# Shaping a minibinder for a tyrosine recombinase

Let's begin with an arginine, its long side chain carrying a positive charge out from a helix. It belongs to our target, a tyrosine-type recombinase/integrase from Enterobacteriaceae.

Here is the target: MAKTSAVTPEQAKQIEAVLRQRSEVAADARKLNLQLALRISDLLSVRYDDVQGKFLRLKEGKTGKQRELVLNTEALKLLKRRRKQNPEDIFVFQSKSNRVKGQEPKPVSRVFVAQAIKEASLGIVEPGISVATHSARKTRARALLKAGTPIEVISRMLNHSSPAVTMTYLDITQDEVNQTYQMVI

And here is our starting minibinder, 65 residues long: DEELVRKVSALLQRVFAGMDELDAAGDAEGFQMMDRLADLIEENADDFDQNQARYEAILEELRRR

Folding the sequences together gives this model.
């Protein structure tokens, strides 16, 4: 069974470059999610109307709960560029298929995005490692952990109830725990 | 096609619901297994019809935890 893993910043850049050659919308979706760490279904359902100033306000699909996220400079640049390029779109990642012309607007499918990401990652990540739609969440969370963000804060960002779930989700090893004992106070 | 996308998305929604349940229960191992199931389904969407019964059996096993 393939395992979804965080990728390094260098791998993330390589994957984006290949992905952008194949699908601009899939590349933009992954790029935004490296900043937001949303579940892909929530990310793909984002409407431009959900963005007000530096805030993204969305309703989680399953729970119906409201969330507010702060948009950093990179997220804002991406949203602004996509809006300029797509002034009539309702969804940030709206499908442009000819089959939906004249129909109600809808975002690109998660299956399409997942397959595009999988194919773009071939030869960049180790064999047996999956770069699925969840990889952006793991990648951001691992980067925050490395930068010193407390695991409890990361757990809340990922909307996990238990830090133990977050530790397992991020593949925190016993070796990483053991390294903390090297610090003399 | 459209029907395949609907079927894959519907099963993934159930898998993510299972992940939320395992998270609430503090079952980190079960959560990780369910997360891997989600990845497997997405990675092999073209072969979904051939594997759907297997995916559903794994999902139900993990939800019984």
């Amino acid at each position: 069974m393939a395992k979804t893993s965080a990728v390094t910043p260098e791998q993330a850049k390589q994957i984006e470059a290949v992905l952008r050659q194949r699908s601009e919308v899939a590349a933009d979706a992954r790029k935004l999610n490296l900043q937001l760490a949303l579940r892909i279904s929530d990310l793909l359902s984002v409407r431009y109307d959900d963005v007000q100033g530096k805030f993204l306000r969305l309703k989680e699909g399953k729970t119906g709960k409201q969330r507010e996220l702060v948009l950093n400079t990179e997220a804002l640049k991406l949203l602004k560029r996509r809006r300029k390029q797509n002034p009539e779109d309702i969804f940030v990642f709206q499908s442009k298929s000819n089959r939906v012309k004249g129909q109600e607007p809808k975002p690109v499918s998660r299956v399409f995005v997942a397959q595009a990401i999988k194919e773009a990652s071939l030869g960049i990540v180790e064999p047996g490692i999956s770069v699925a739609t969840h990889s952006a969440r793991k990648t951001r969370a691992r980067a925050l952990l490395k930068a010193g963000t407390p695991i409890e804060v990361i757990s809340r960002m990922l909307n996990h109830s238990s830090p133990a779930v977050t530790m397992t989700y991020l593949d925190i090893t016993q070796d990483e725990v053991n390294q903390t004992y090297q610090m003399v106070i | 096609d459209e029907e395949l996308v609907r079927k894959v998305s519907a099963l993934l929604q159930r898998v993510f619901a299972g992940m939320d349940e395992l998270d609430a229960a503090g079952d980190a191992e079960g959560f990780q297994m369910m997360d891997r199931l989600a990845d497997l389904i997405e990675e092999n969407a073209d072969d979904f019809d051939q594997n759907q019964a297997r995916y559903e059996a794994i999902l139900e096993e993990l939800r019984r935890r």

That arginine is the target's Arg110. Every structure and binding outcome we discuss is a computational estimate, and none has been measured. All swaps are in the binder, each made on the best sequence so far, which we call the working design.

## 1. Val5Asp + Glu43Val

The predicted grip on the target tightens. The starting binder has no reliable placement, but now Asp5, in helix 1, hydrogen-bonds to the backbone of target Arg110 and Val111, while Val43, in helix 2, rests against target Lys118. Either swap could be responsible, and we keep both.

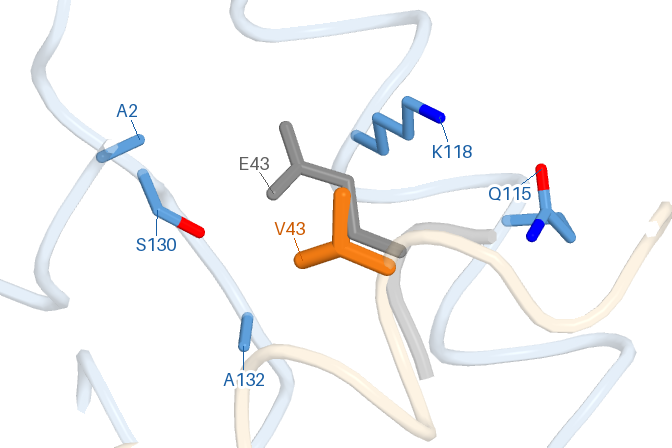
Glu43Val near target Gln115 and Lys118, with the old side chain gray, the new one orange and target residues blue. Dashes in these pictures mark polar contacts in a single prediction; the discussion ignores those that don't recur across predictions.

## 2. Phe16Asp + Leu40Ser

The computed verdict is a large gain. In helix 1, Phe16 lies against target Arg39, whereas Asp16 forms a salt bridge with target Arg110. Position 40, in helix 2, touches target Met1 either way. The new charge pair is the likelier explanation, though it isn't tested alone. Both swaps carry forward.

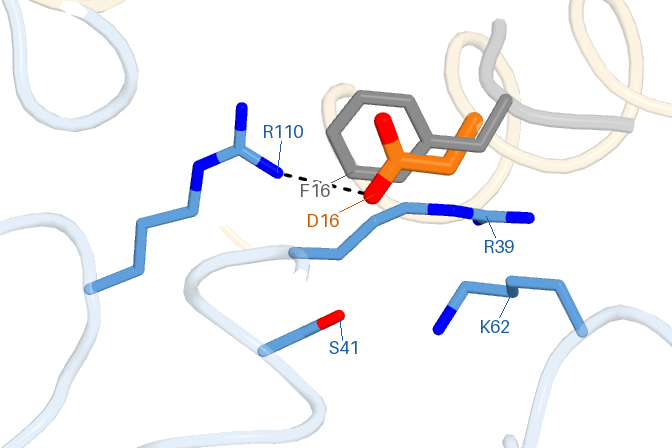
Phe16Asp with target Arg39 and Arg110.

## 3. Asp5Trp + Asp23Tyr

Predicted association is strongly disfavored relative to the working design. Asp5 now hydrogen-bonds to target Ser109, and Asp23, further along helix 1, to the backbone of target Ser161 and Ser162. With bulky rings at both positions, the binder finds no convincing placement, perhaps for lack of room.

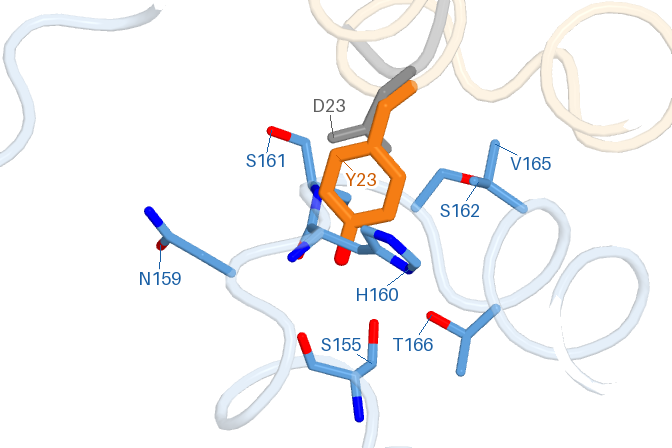
Asp23Tyr laid onto the earlier pose, near target Ser161 and Ser162.

## 4. Asp23Gly + Glu42Arg

Given these swaps, we expect greatly diminished binding, and the complex becomes uncertain. Glycine removes Asp23's hydrogen-bonding side chain. Glu42, in helix 2, pairs with target Arg110 and hydrogen-bonds to target Thr133, so reversing its charge plausibly introduces repulsion.

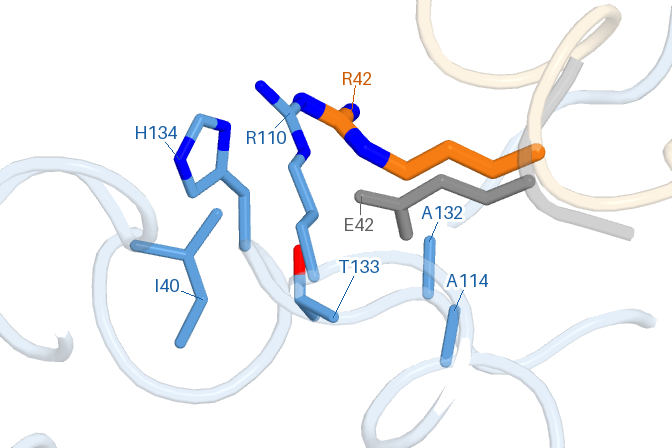
Glu42Arg laid onto the earlier pose, near target Arg110 and Thr133.

## 5. Ser9Phe + Arg36Phe

The calculation places this pair far below the working design. Ser9, in helix 1, grazes target Val111, while Phe9 finds no lasting partner. In helix 2, Phe36 lies against target Ala2 and Lys3, removing a positive charge from beside that lysine. That sounds helpful, but Asp5 loses its hold on target Ser109 and Val111, suggesting that the binder shifts.

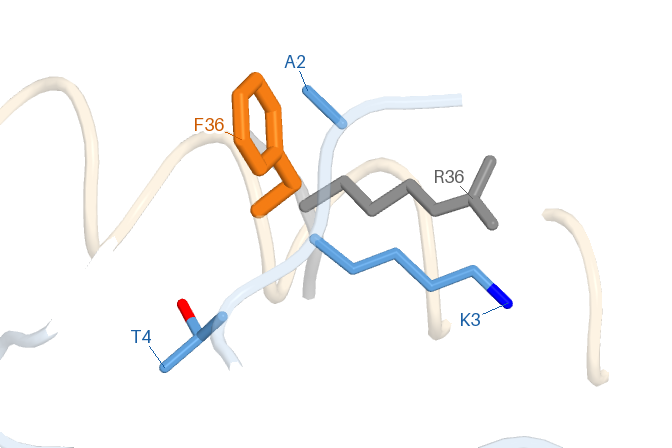
Arg36Phe beside target Ala2, Lys3 and Thr4.

## 6. Asp5Thr + Asp16Glu

The modelled grip neither tightens nor loosens appreciably. Thr5 gives up the hydrogen bond to target Ser109 but still meets Val111, and Glu16 preserves the salt bridge to target Arg110. Charge seems to matter more than length at position 16. The working design stays as it is.

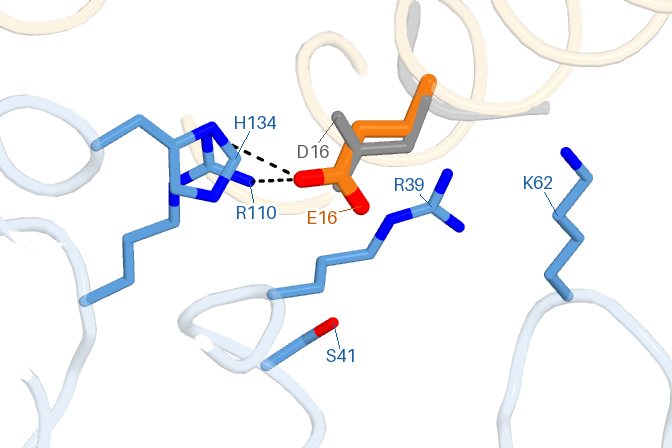
Asp16Glu with target Arg39 and Arg110.

## 7. Asp27Ser + Glu42Ala

Here the predicted verdict is a loss. Position 27, in a loop, only brushes target Val165 before and after. Ala42, however, cannot make glutamate's salt bridge to target Arg110 or its hydrogen bonds to Thr133, which probably explains the setback.

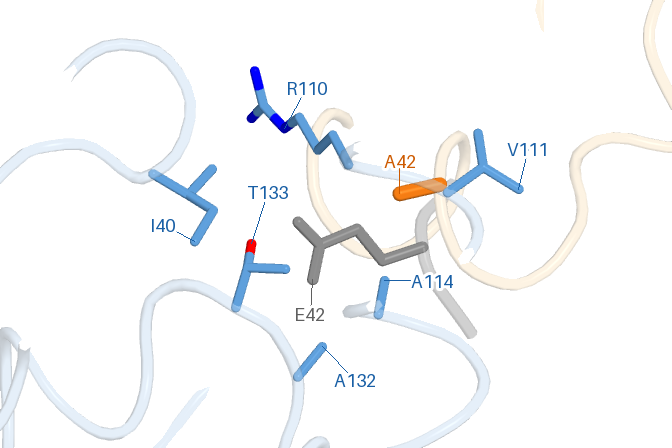
Glu42Ala among target Arg110, Ala114 and Thr133.

## 8. Asp5Tyr + Leu12Ala

For this binder, computed association is heavily disfavored. Tyr5 touches target Ser109 and Val111 without the old hydrogen bond. Ala12, also in helix 1, still meets target Arg110, but offers less nonpolar surface than leucine to the arginine's stem. Either change could be costly.

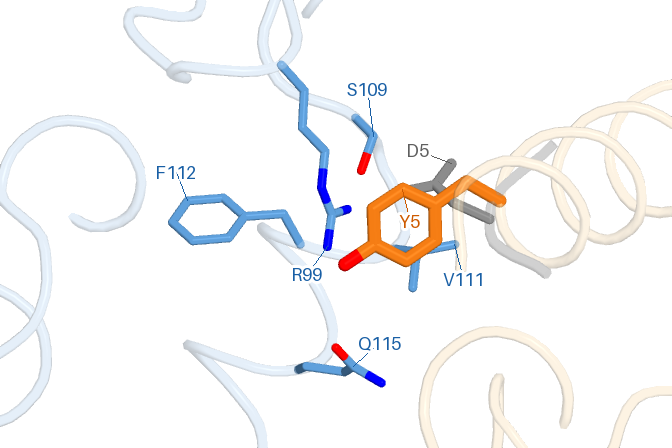
Asp5Tyr near target Ser109 and Val111.

## 9. Ala38His + Asp39His

With these neighboring swaps in helix 2, we expect improved binding. Ala38 scarcely reaches target Arg110, whereas His38 hydrogen-bonds to it and leans on target His134. Position 39 trades a salt bridge with target Lys138 for broader packing and hydrogen bonds to target Ser130 and the Thr4 backbone.

Histidine offers a flat ring with polar nitrogens, which may suit this mixed surface. Although the binder's Glu42 loses its salt bridge, both histidines join the working design.

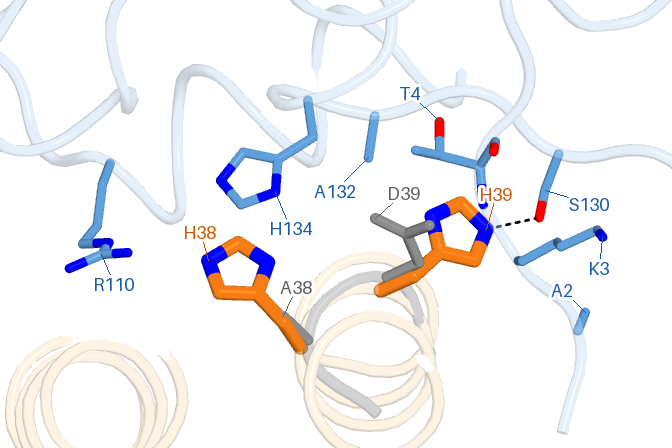
Ala38His + Asp39His with target Thr4, Arg110, Ser130 and His134.

## 10. Arg36Val + His39Leu

The prediction puts this design far below the working design, with no dependable placement. Arg36 normally lies along target Met1 and Lys3, and valine is much shorter. Leucine, meanwhile, cannot reproduce His39's side-chain hydrogen bonds. We can't separate the two effects.

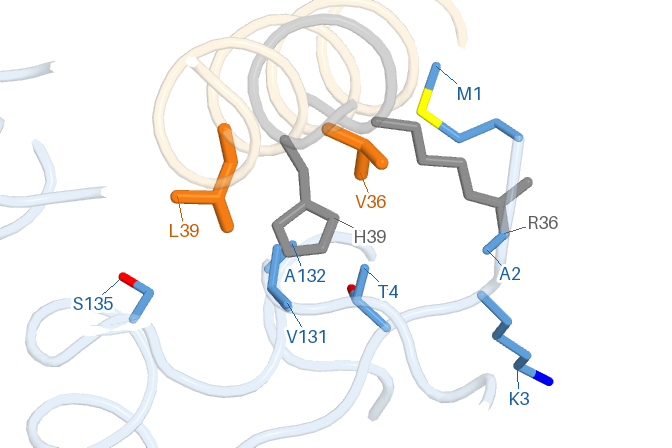
Arg36Val + His39Leu near target Met1, Lys3 and Thr4.

## 11. Asp20Leu + Leu37Met

The predicted grip stays about the same. In helix 1, Leu20 loses aspartate's salt bridge to target Arg39 and only skims that residue. In helix 2, Met37 touches target Met1 as leucine does. The bridge appears dispensable, unless methionine compensates. We keep neither swap.

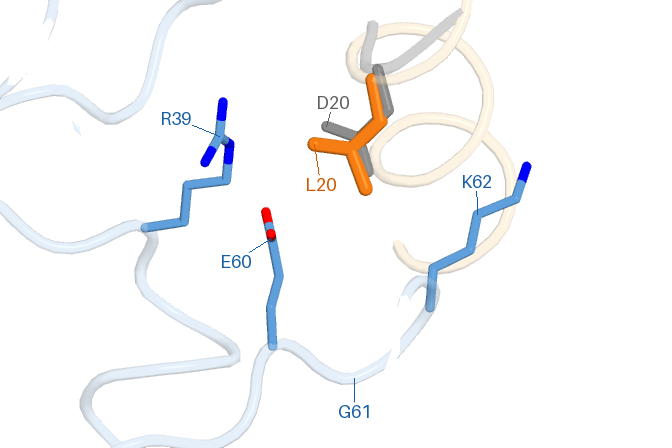
Asp20Leu near target Arg39 and Lys62.

## 12. Asp16Trp + Asn44Tyr

The modelled verdict is a large loss. Trp16 settles against target Arg39, Ile40 and Ser41, giving up the salt bridge to Arg110. Position 44, in helix 2, goes from grazing target Gln115 to touching Ala2. As with Phe16 earlier, an aromatic ring seems a poor substitute for the acid, though Tyr44 may contribute.

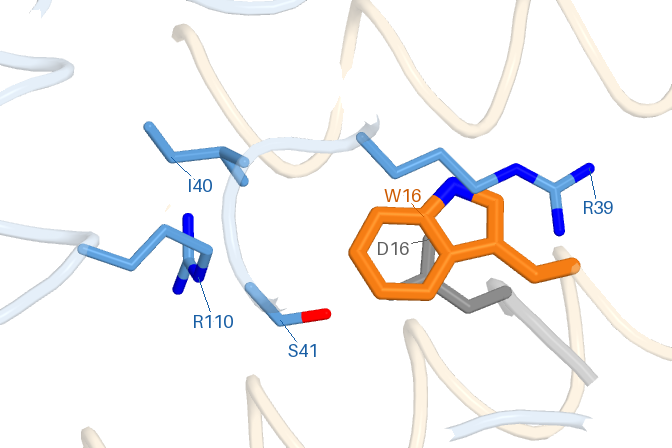
Asp16Trp with target Arg39, Ile40, Ser41 and Arg110.

## 13. Asp20Gly + Ala24Leu

Association is predicted to be much less favorable. Gly20 loses touch with target Arg39, while position 24 remains at the fringe of target Ser161. Design 11 tolerates losing the same salt bridge, so we need another reason. Glycine may destabilize helix 1, or Leu24 may disturb the neighboring Asp23, which loses a hydrogen bond to target Ser161.

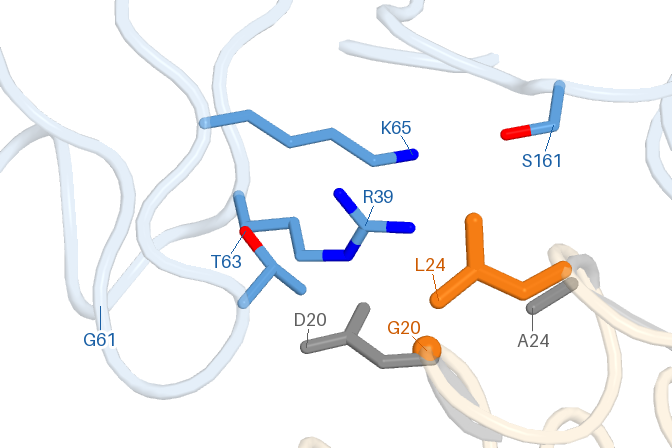
Asp20Gly + Ala24Leu near target Arg39 and Ser161.

## 14. Asp20Val + Arg36Ala

Given this pair, expected binding is sharply diminished. Val20 exchanges the bridge to target Arg39 for contact with Thr63, and Ala36 no longer reaches target Met1 or Lys3. The binder's Leu37 also leaves Met1. Lost packing there may be the cause, as may valine's poor fit to helical geometry.

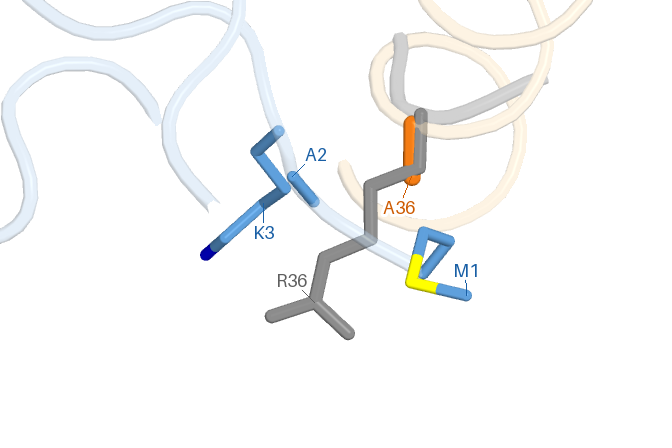
Arg36Ala beside target Met1, Ala2 and Lys3.

## 15. Asp23Ser + His39Val

The calculation places this one roughly level with the working design. Ser23 still hydrogen-bonds to target Ser161, though no longer to Ser162. Val39 loses histidine's hydrogen bonds but stays against target Ala2, Lys3 and Thr4, and the binder's Ser40 gains a bond to the Ala2 backbone. Histidine therefore looks replaceable at 39, although neither swap is adopted.

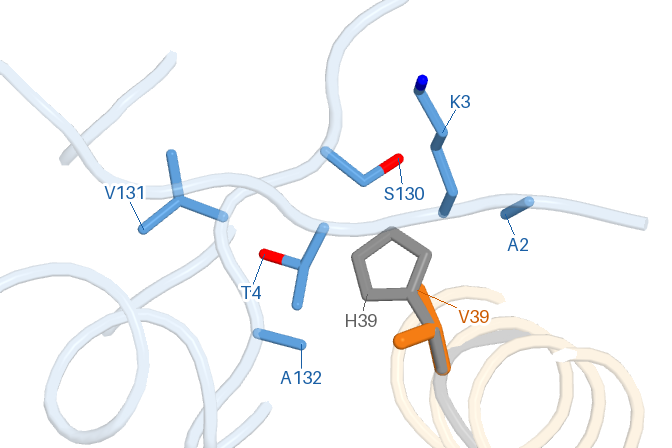
His39Val among target Ala2, Lys3, Thr4 and Ser130.

## 16. Leu12Gln + Asp20Gln

The computed grip loosens greatly, and no clear binding arrangement emerges. Gln12 puts a polar amide where leucine rests on target Arg110, and Gln20 removes the charge facing target Arg39. Since design 11 manages without that charge, suspicion leans toward position 12, without proof.

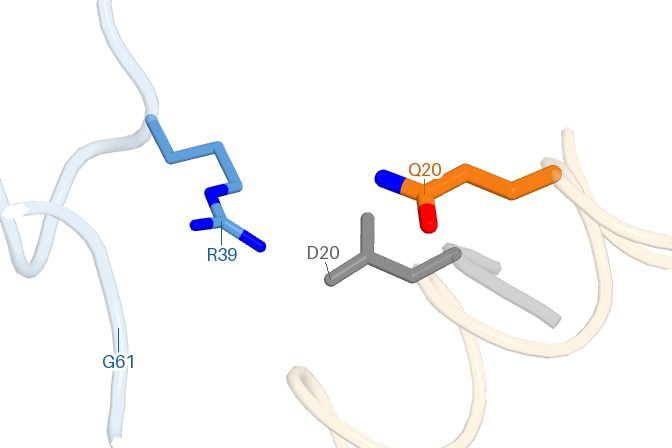
Asp20Gln near target Arg39 and Gly61.

## What this target wants

The best overall is design 9, carrying Val5Asp + Phe16Asp + Ala38His + Asp39His + Leu40Ser + Glu43Val. Its interface is confidently modelled, and its predicted binding is far better than the starting binder's.

Here is its sequence: DEELDRKVSALLQRVDAGMDELDAAGDAEGFQMMDRLHHSIEVNADDFDQNQARYEAILEELRRR

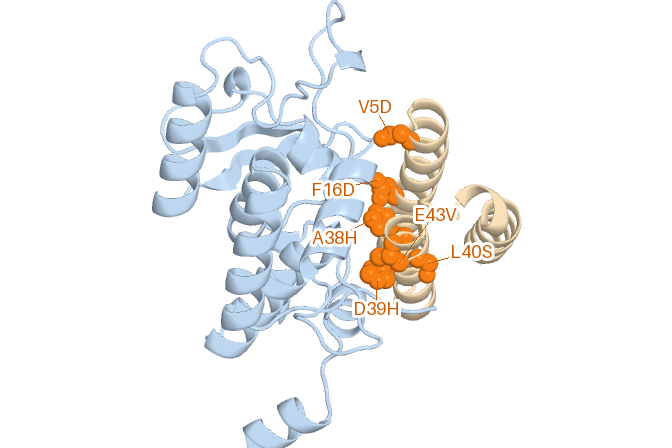
The whole final complex, with the target pale blue, the binder pale orange and side chains that differ from the start as orange spheres.

Because the swaps come in pairs, our lessons about single positions are inferences. The predictions favor surrounding target Arg110 with an acid at binder position 16, a leucine at 12 and a hydrogen-bonding histidine at 38. They also favor keeping Glu42 against target Thr133, Val43 against target Lys118, and Arg36 along target Met1 and Lys3, despite the like charge.

Small polar side chains suit the ends of helix 1: aspartate or threonine at 5, and aspartate or serine at 23. Position 39 accepts histidine or valine against the target's first residues. The predictions discourage aromatic rings at 5, 16 and 23, glycine within helix 1, shortening Leu12 or Arg36, and trimming Glu42 or reversing its charge.